The target is a Jacalin-type lectin domain-containing protein from Laurasiatheria, and the sequence used here may be one domain of it. Jacalin-type domains are best known as carbohydrate-binding folds.

Target sequence: MLLWLTFALLWSPTCWAQQVYGPGGGTYFSTSRDFQNNITGIRVFIGPLGLIKSVQVRYGSSWSEKYGAPGGTLQEIILQQEEHIIGIYGSYRSFLRYLVIYTDRGYSYPFGKDVGNTFIVFPDESDKVLTRVYGHYRPLGITSIGFEWDYPSF

The site is a sheet surface edged by loops. Its strands contribute a broad patch of tyrosines (Y89, Y98, Y102, Y107, Y109) and the greasy residues I86, I120, V121 and F122. The loops add acids, namely D104, D114, D124 and E125, along with the polar S126. A partner therefore meets aromatic and greasy ground in the middle and negative charge around the edge.

The binder is an 84-residue minibinder. Its first helix lies across the site, with a second helix, a first strand and a loop near residues 66 to 68 adding contacts at the sides. Everything described here, structures and outcomes alike, was computed by a model and not measured at the bench.

Starting binder: GVEVIVELNMKNKFAKALYMMLGHYSKKQGWKLYMSESDKGYYIFRIVDLKKKEADKFEKELKELVKEANVFKEGKDIVIEVKQ

The two are predicted to dock like this:
């Protein structure tokens, strides 16, 4: 029992360049960051089992392709002008279950239901904002999710 | 949907987001979050009702996540100091 915990900690992918939250596995995805446009919207697609299946991000006036498993019911937000995402709360079990987006206008936008293991994510500098979303998915939904933070575009 | 946020008169946008997120996280864990201001120009967030193992674990996680804040324990409480 203890040997497993020690080995798992030594093998943790957190020592690598990209931090993800969730058990992982499946197909990798990443939104294609637009260096000329900020993220202006988020879409989350939620299946009948409450699993977050896929996401889209809006860069400037355009939505990305859908990343993740097909299907689900759409939940969408469009950010106000000059509104940026500066924090994320989420939860997962075998799949991503819940995301809350926090903005620099003091709003929060929840998606899904808060079930399972929780995480919070912040930028390493207070002037950074969300610029990219990445992770993994399987046919039922997103298995891990990660976030890139950088200075906003002008 | 958009959640209606109770007004917080905090000028530092980072501190405001951190406070809201810590509140959400604490509520999920069964902890309580309090906020005050120091006379030295800091917001002080205090999380209480943690067990010792929870406090040890979460302090370490917070120090890694929030490098622009001073995070430490007082007993089993977690204290976060953020510049105004």
């Amino acid at each position: 029992m203890l040997l497993w915990l020690t080995f798992a900690l030594l093998w943790s992918p957190t020592c690598w360049a990209q931090q993800v939250y969730g058990p992982g596995g499946g197909t990798y995805f990443s939104t294609s960051r637009d260096f000329q446009n900020n993220i202006t919207g988020i879409r989350v697609f939620i299946g009948p089992l409450g699993l977050i299946k896929s996401v889209q991000v809006r860069y400037g006036s355009s939505w990305s392709e859908k990343y993740g498993a097909p299907g689900g019911t759409l939940q969408e937000i469009i950010l106000q002008q000059e509104e940026h995402i500066i924090g994320i709360y989420g939860s997962y079990r075998s799949f991503l279950r819940y995301l809350v987006i926090y903005t620099d206008r003091g709003y929060s936008y929840p998606f899904g239901k808060d079930v399972g293991n929780t995480f919070i994510v912040f930028p390493d500098e207070s002037d950074k904002v969300l610029t990219r979303v990445y992770g993994h998915y399987r046919p039922l939904g997103i298995t891990s999710i990660g976030f890139e933070w950088d200075y906003p575009s002008f | 949907g958009v959640e209606v946020i109770v007004e917080l008169n905090m000028k530092n946008k980072f501190a405001k987001a951190l406070y809201m997120m810590l509140g959400h996280y604490s509520k999920k864990q069964g902890w309580k979050l309090y906020m005050s201001e120091s006379d030295k120009g800091y917001y002080i967030f205090r999380i209480v009702d943690l067990k010792k193992k929870e406090a040890d674990k979460f302090e370490k996680e917070l120090k890694e996540l929030v490098k622009e804040a001073n995070v430490f324990k007082e007993g089993k409480d977690i204290v976060i100091e953020v510049k105004q």

## K13L + K28F + E68M

This variant replaced two lysines of helix 1 and a loop glutamate with uncharged side chains. Together, K13L, K28F and E68M made predicted binding much weaker, so the starting binder remained the working design. K13 had rested on the target's D104. K28 had formed a salt bridge with D114, hydrogen-bonded to that residue's backbone and touched T118. E68 had touched E125 and S126, with hydrogen bonds to S126. The model gave no trustworthy placement for the three new side chains, so their contacts cannot be read. Losing the positive charge beside D114 probably hurt, but the three changes were not separated.

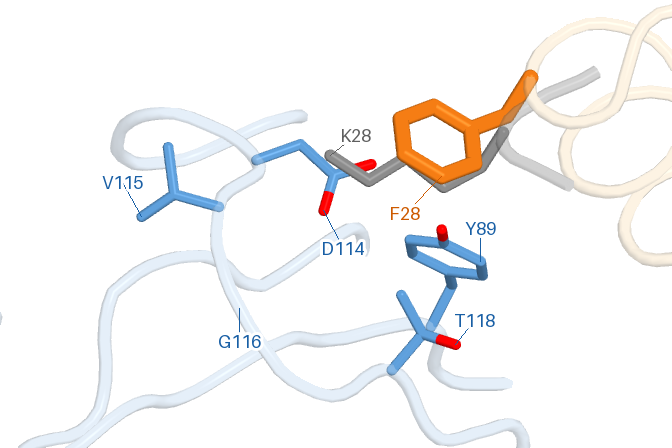
Close-up of K28F, with the old side chain in gray, the new one in orange and target residues Y89, D114, V115, G116 and T118 in blue. The close-ups each come from a single predicted structure, whose polar contacts are dashed; the description keeps to bonds found in a majority of the models.

## F14Y

This single change added a hydroxyl to an aromatic ring on helix 1. Introduced into the binder, F14Y gave a predicted affinity that was greatly improved, and it was carried forward. F14 had touched only S126 of the target. Y14 reached I86, F122, P123, S126 and D127, and its side chain hydrogen-bonded to the backbone of S126 and K128. Elsewhere, the binder's H24 gained a hydrogen bond to D114, and L65 gained contact with V121. The likely reason is that tyrosine keeps the ring for the greasy residues while its hydroxyl can hydrogen-bond to the polar loop.

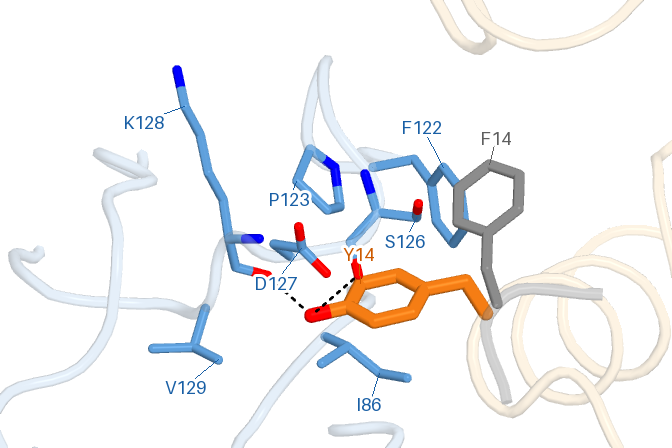
Close-up of F14Y with target residues I86, F122, P123, S126, D127, K128 and V129.

## I5E + K13P + E61M

These changes fell on strand 1, helix 1 and helix 2. In the I5E + K13P + E61M variant, predicted recognition of the target was better, and all three were carried forward. I5 had made no steady contact, whereas E5 lay against Y107. Position 13 still touched D104 as proline, though without lysine's charge. E61 had also been idle, and M61 settled on I120. Nearby, E3 came to rest on Y109, and the backbone of V4 hydrogen-bonded with the backbone of S108. A greasy methionine plausibly suits I120 better than a charged glutamate does, but the gain cannot be assigned to any one of the three.

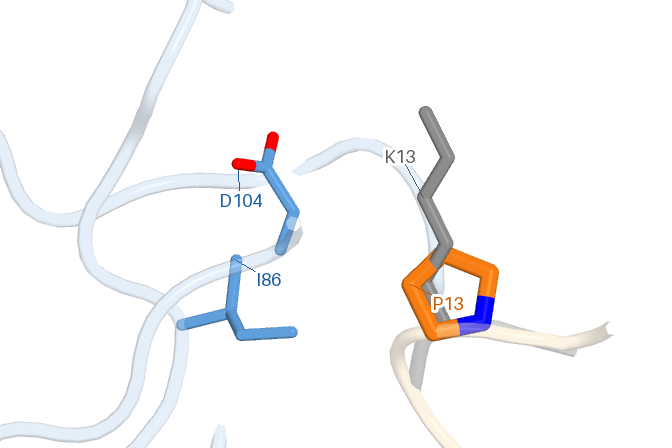
Close-up of K13P with target residues I86 and D104.

## V6E

This change put a negative charge on strand 1. V6E made predicted binding no different, and the working design was kept. V6 had only grazed G106, and E6 had no steady contact with the target. The neighboring contacts of E3 with Y109 and E5 with Y107 disappeared from the model, as did the V4 backbone hydrogen bond with S108. Since the prediction held without them, these strand contacts probably carried little weight.

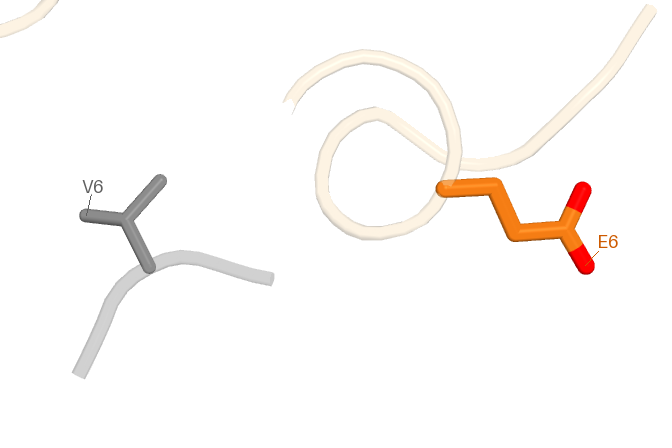
V6E, with the old binder laid onto the new pose; no target residue is close enough to be drawn.

## L18W + M21V + Y25I

Three neighboring side chains on helix 1 changed here. Introduced into the binder, L18W, M21V and Y25I together gave a predicted affinity that was severely compromised, and none was kept. W18 still touched F122, as L18 had. V21 kept Y102, I120 and F122 but lost G87. The clearest loss was at position 25, where tyrosine had touched Y89, T118 and I120 and isoleucine touched only Y89. Losing an aromatic ring from a tyrosine-rich surface may have contributed, though the changes came as a set. Y14 also lost its contacts with I86 and D127.

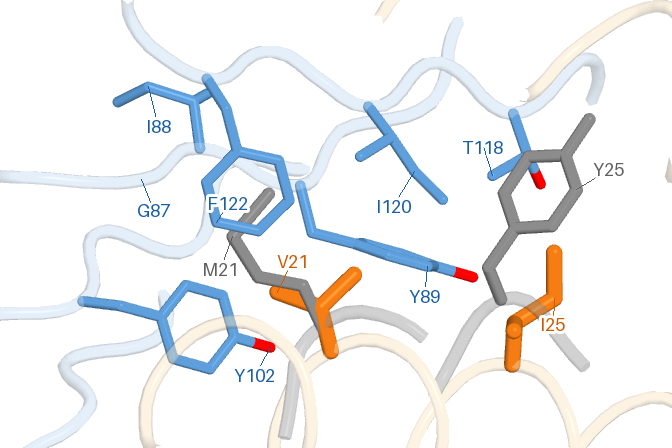
Close-up of M21V and Y25I with target residues G87, I88, Y89, Y102, T118, I120 and F122.

## E64K

This change reversed a charge on helix 2. In the E64K variant, predicted recognition of the target was intact, and the working design stayed unchanged. Neither E64 nor K64 made a steady contact with the target, which probably explains why the charge mattered so little. The E3 contact with Y109 and the V4 backbone hydrogen bond with S108 were again missing, with no visible cost.

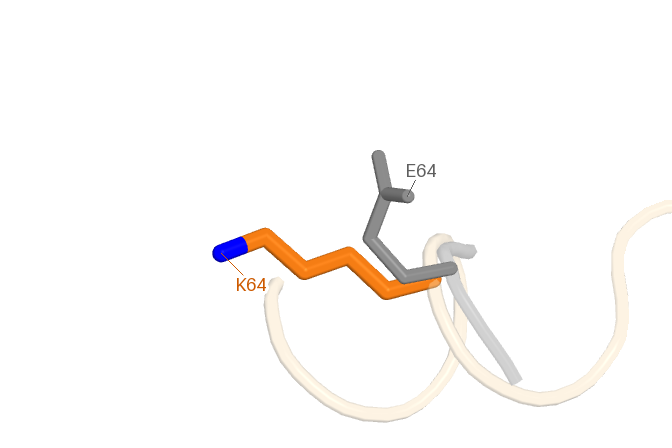
Close-up of E64K; no target residue is close enough to be drawn.

## V4S + H24I + L65W

These changes touched strand 1, helix 1 and helix 2. V4S, H24I and L65W together made predicted binding much weaker, and the working design was retained. S4 lost both the backbone hydrogen bond with S108 and the contact with P110. I24 still touched Y89 but gave up Y98 and the hydrogen bond to D114. W65 kept I120, gained T118 and F119, and lost V121 and F122. K16 picked up a hydrogen bond to the backbone of G106, which did not rescue the variant. Isoleucine cannot replace histidine's side-chain hydrogen bond, a plausible part of the loss, but the blame remains shared.

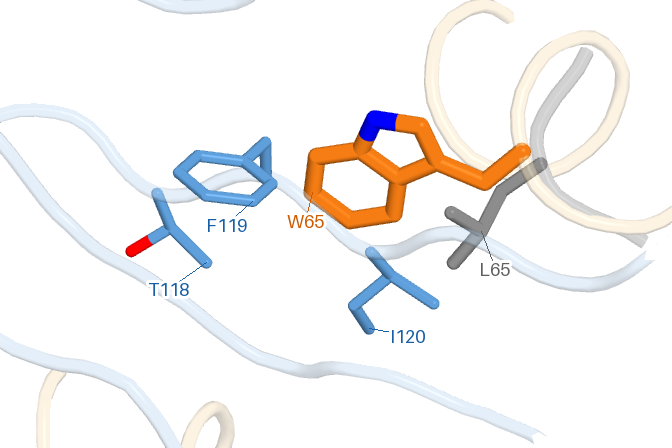
L65W, with the old binder laid onto the new pose, and target residues T118, F119 and I120.

## Y14F

This single change removed the hydroxyl from Y14 and left the ring. Introduced into the binder, Y14F gave a predicted affinity that was severely compromised, so Y14 stayed. F14 kept F122 and S126 but lost I86, P123 and D127, along with the hydrogen bond to the backbone of K128. With nothing else altered, the loss belongs to this position. The hydroxyl's ability to hydrogen-bond at the loop is the likeliest explanation.

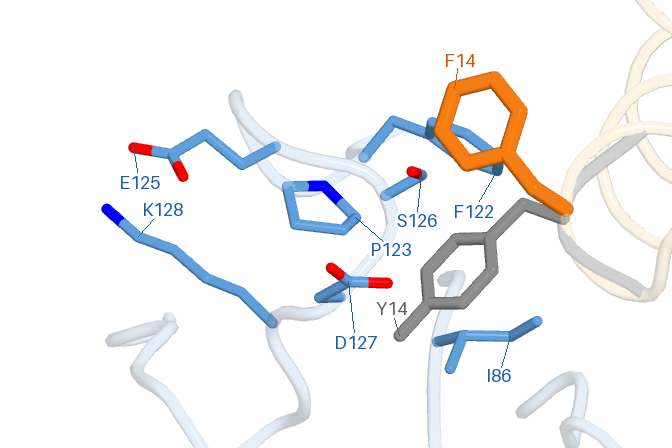
Close-up of Y14F with target residues I86, F122, P123, E125, S126, D127 and K128.

## V2W + A17M + M61I

Here the changes lay in the N-terminal loop, helix 1 and helix 2. In the V2W + A17M + M61I variant, predicted recognition of the target was far poorer, and the working design was kept. V2 had touched P110, but W2 had no steady contact. M61 had touched I120, and I61 did not. M17, by contrast, reached further than A17 had, adding G87, Y102 and F122 to I86. Extra contacts at position 17 thus did not bring a better prediction, and crowding by the larger side chain is possible. The variant does not show which change did the damage.

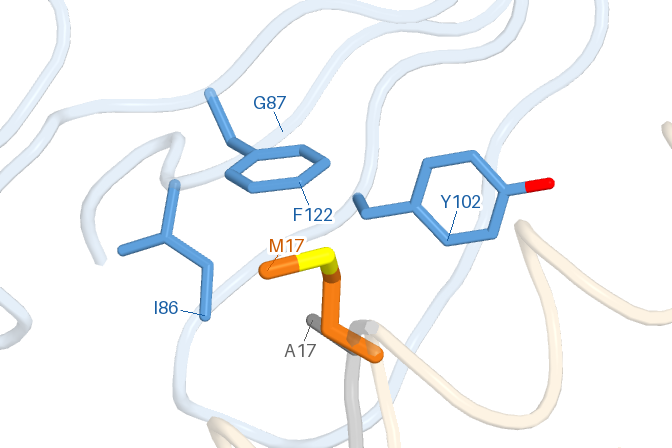
Close-up of A17M with target residues I86, G87, Y102 and F122.

## E5D + M21L + L65M

This set made modest swaps, each close in character to the original. E5D, M21L and L65M together made predicted binding weaker, and none was carried forward. D5, one carbon shorter than E5, lost Y107. L21 kept G87, Y102 and I120 but lost F122, while M65 held the same three target residues as L65: I120, V121 and F122. Y14 gained a hydrogen bond to the backbone of P123 but lost I86. The shorter reach of aspartate may have mattered a little, but the contacts do not single out a cause.

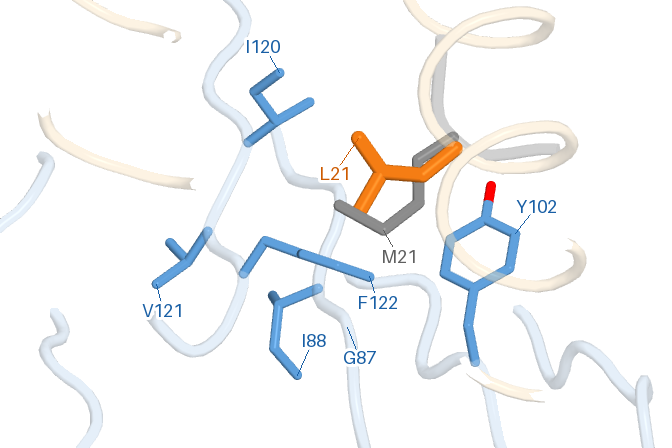
Close-up of M21L with target residues G87, I88, Y102, I120, V121 and F122.

## V2T + K16S + E68D

These changes shortened or altered side chains in two loops and on helix 1. Introduced into the binder, V2T, K16S and E68D together gave a predicted affinity that was severely compromised, and the working design stood. T2 lost P110, and S16 only brushed G106, where K16 had rested more fully. D68 retained a hydrogen bond to the backbone of S126 but lost its contact with E125 and its other hydrogen bond to S126. The shorter side chains at 16 and 68 probably reached the target less well, though their separate effects are unknown.

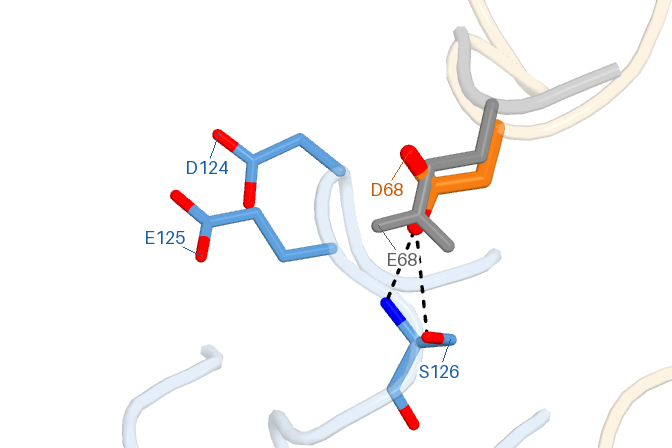
Close-up of E68D with target residues D124, E125 and S126.

## V2M + Y14R + A17K

This variant placed two positive charges on helix 1 and a methionine in the N-terminal loop. In the V2M + Y14R + A17K variant, predicted recognition of the target was far poorer, and the working design remained. The model did not place the new side chains reliably, so only the old contacts are informative: V2 on P110, A17 on I86, and Y14 across I86, F122 and the 123 to 128 loop. Arginine lacks tyrosine's aromatic ring, and lysine brings charge to a spot beside a greasy isoleucine. Either could have hurt.

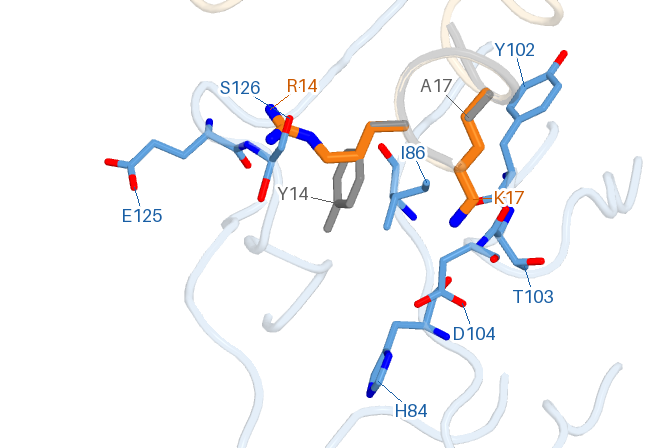
Close-up of Y14R and A17K, with the variant laid onto the earlier design's pose, and target residues H84, I86, Y102, T103, D104, E125 and S126.

## V6Y + Y14F + K67G

This set combined a larger side chain on strand 1, the loss of the Y14 hydroxyl and a glycine in the loop after helix 2. V6Y, Y14F and K67G together made predicted binding much weaker, and they were set aside. Y6 touched Y102, G106 and Y107, with a backbone hydrogen bond to the backbone of G106 and a side-chain one to the backbone of Y107. Position 67 only grazed D124 before and after. F14 again kept just F122 and S126. Because Y14F alone had already brought a large predicted loss, it probably accounts for much of this one, and the new contacts of Y6 did not make up for it.

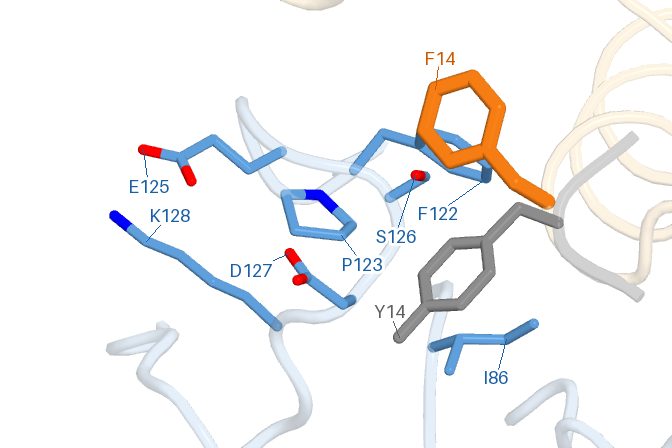
Close-up of Y14F with target residues I86, F122, P123, E125, S126, D127 and K128.

## E3Y

This change put an aromatic ring in the loop before strand 1. Introduced into the binder, E3Y gave a predicted affinity that was conserved, so E3 was left in place. E3 had touched Y109 and hydrogen-bonded to it. Y3 touched both Y107 and Y109 but had no hydrogen bond. One kind of contact may simply have replaced the other at the edge of the site.

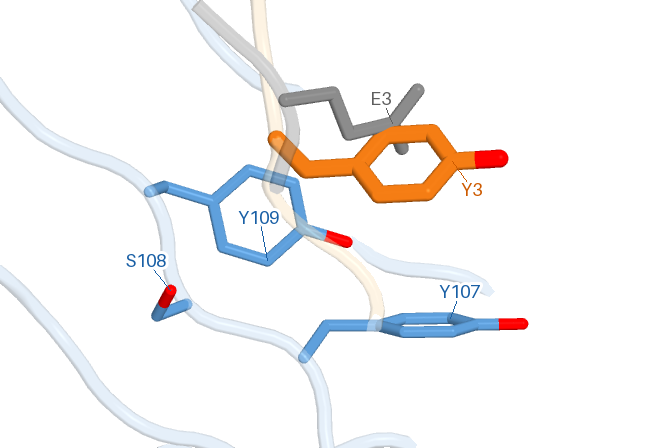
Close-up of E3Y with target residues Y107, S108 and Y109.

## M21A + L65N + I78L

This variant trimmed a side chain on helix 1, put a polar one on helix 2 and exchanged one greasy residue for another on strand 5. In the M21A + L65N + I78L variant, predicted recognition of the target was better, and all three changes were carried forward. A21 lost G87 but kept Y102, I120 and F122. L65 had rested on I120, V121 and F122. N65 instead touched Y21 and V121, and its side chain hydrogen-bonded to Y21 and to the backbone of I120, while its own backbone hydrogen-bonded with that of F122. Position 78 had no steady contact either way. K28 gained a hydrogen bond to the backbone of G116, and A17 reached Y102 and F122, while Y14 lost I86, D127 and its hydrogen bond to K128. Asparagine's polar side chain is a likely contributor, but the gain belongs to the set.

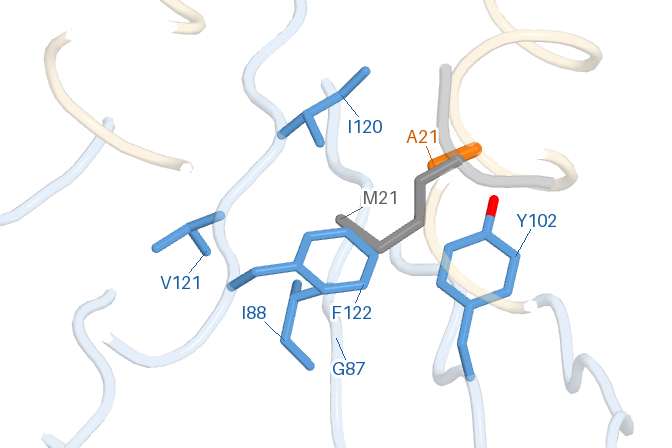
Close-up of M21A with target residues G87, I88, Y102, I120, V121 and F122.

## E3K

This change reversed the charge at position 3. E3K made predicted binding no different, and E3 was retained. E3 had rested on Y109, while K3 made no steady contact. The lost contact was probably worth little, in keeping with its position at the edge.

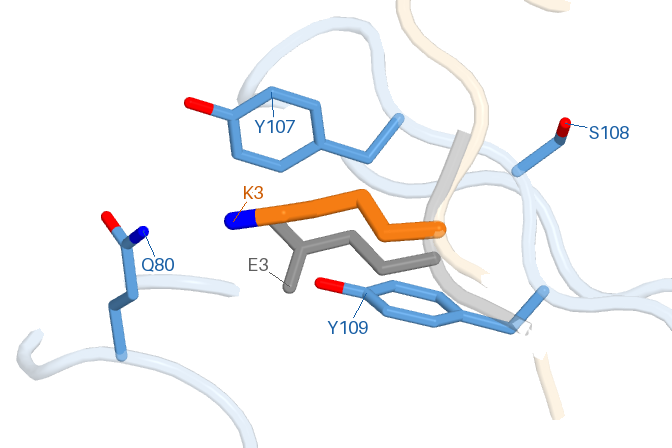
Close-up of E3K with target residues Q80, Y107, S108 and Y109.

## E5I + A17V + K28M

These changes replaced a strand glutamate and two helix 1 side chains with greasy ones. Introduced into the binder, E5I, A17V and K28M together gave a predicted affinity that was compromised, and the working design was kept. I5 still touched Y107, and V17 held the same I86, Y102 and F122 as A17. The visible difference was at position 28. K28 had a salt bridge with D114 and hydrogen bonds to T118 and the backbone of G116, and M28 kept only a contact with D114. Methionine's lack of charge is the most plausible reason, though it was not tested alone.

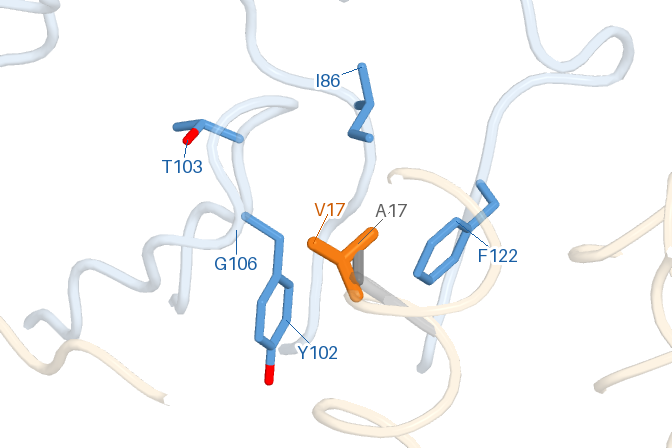
Close-up of A17V with target residues I86, Y102, T103, G106 and F122.

The best design overall was therefore the one carrying F14Y, I5E, K13P, E61M, M21A, L65N and I78L, predicted to bind far better than the starting binder.

Final binder: GVEVEVELNMKNPYAKALYMALGHYSKKQGWKLYMSESDKGYYIFRIVDLKKKEADKFEKMLKENVKEANVFKEGKDLVIEVKQ

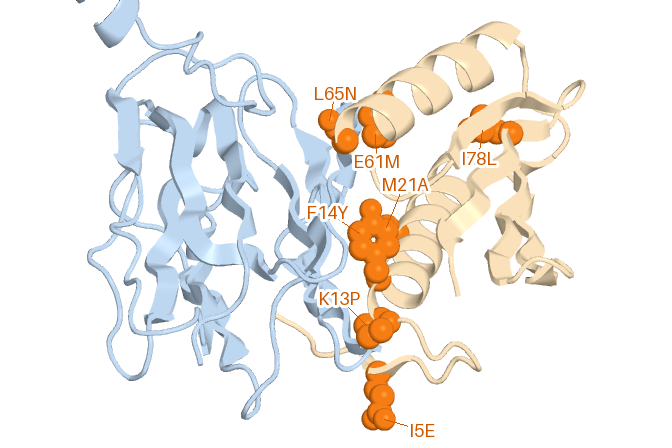
The whole final complex, with the target in pale blue, the binder in pale orange, and the side chains that differ from the start shown as orange spheres.

## What this target wants from a binder

The predictions favor helix 1 as the main contact surface, and position 14 is its best-supported lesson. Tyrosine there was predicted to be far better than phenylalanine in both directions of the swap. It offers a ring to F122 and P123 and a hydroxyl to the polar loop, although some of its contacts shifted in the final model.

Position 28 appears to want a lysine facing D114, since both variants without it fell. Glutamate at 68, histidine at 24 and tyrosine at 25 are also favored, with less certainty, because each was replaced only alongside other changes. At position 17, alanine sits against I86, Y102 and F122, and every variant with a larger side chain there did worse, again in company.

On helix 2, asparagine at 65, with its hydrogen bonds to Y21 and the backbone of I120, and methionine at 61, resting on F119 and I120, came in with improved sets. Position 21 accepted alanine in one of those sets, so filling that spot with bulk does not look essential.

The edge is more forgiving. Changes at positions 3, 6 and 64 made no predicted difference when tested alone. What the predictions advise against is removing the Y14 hydroxyl, giving up the positive charge near D114, and judging a change by its number of new contacts, since several variants gained some and still fell.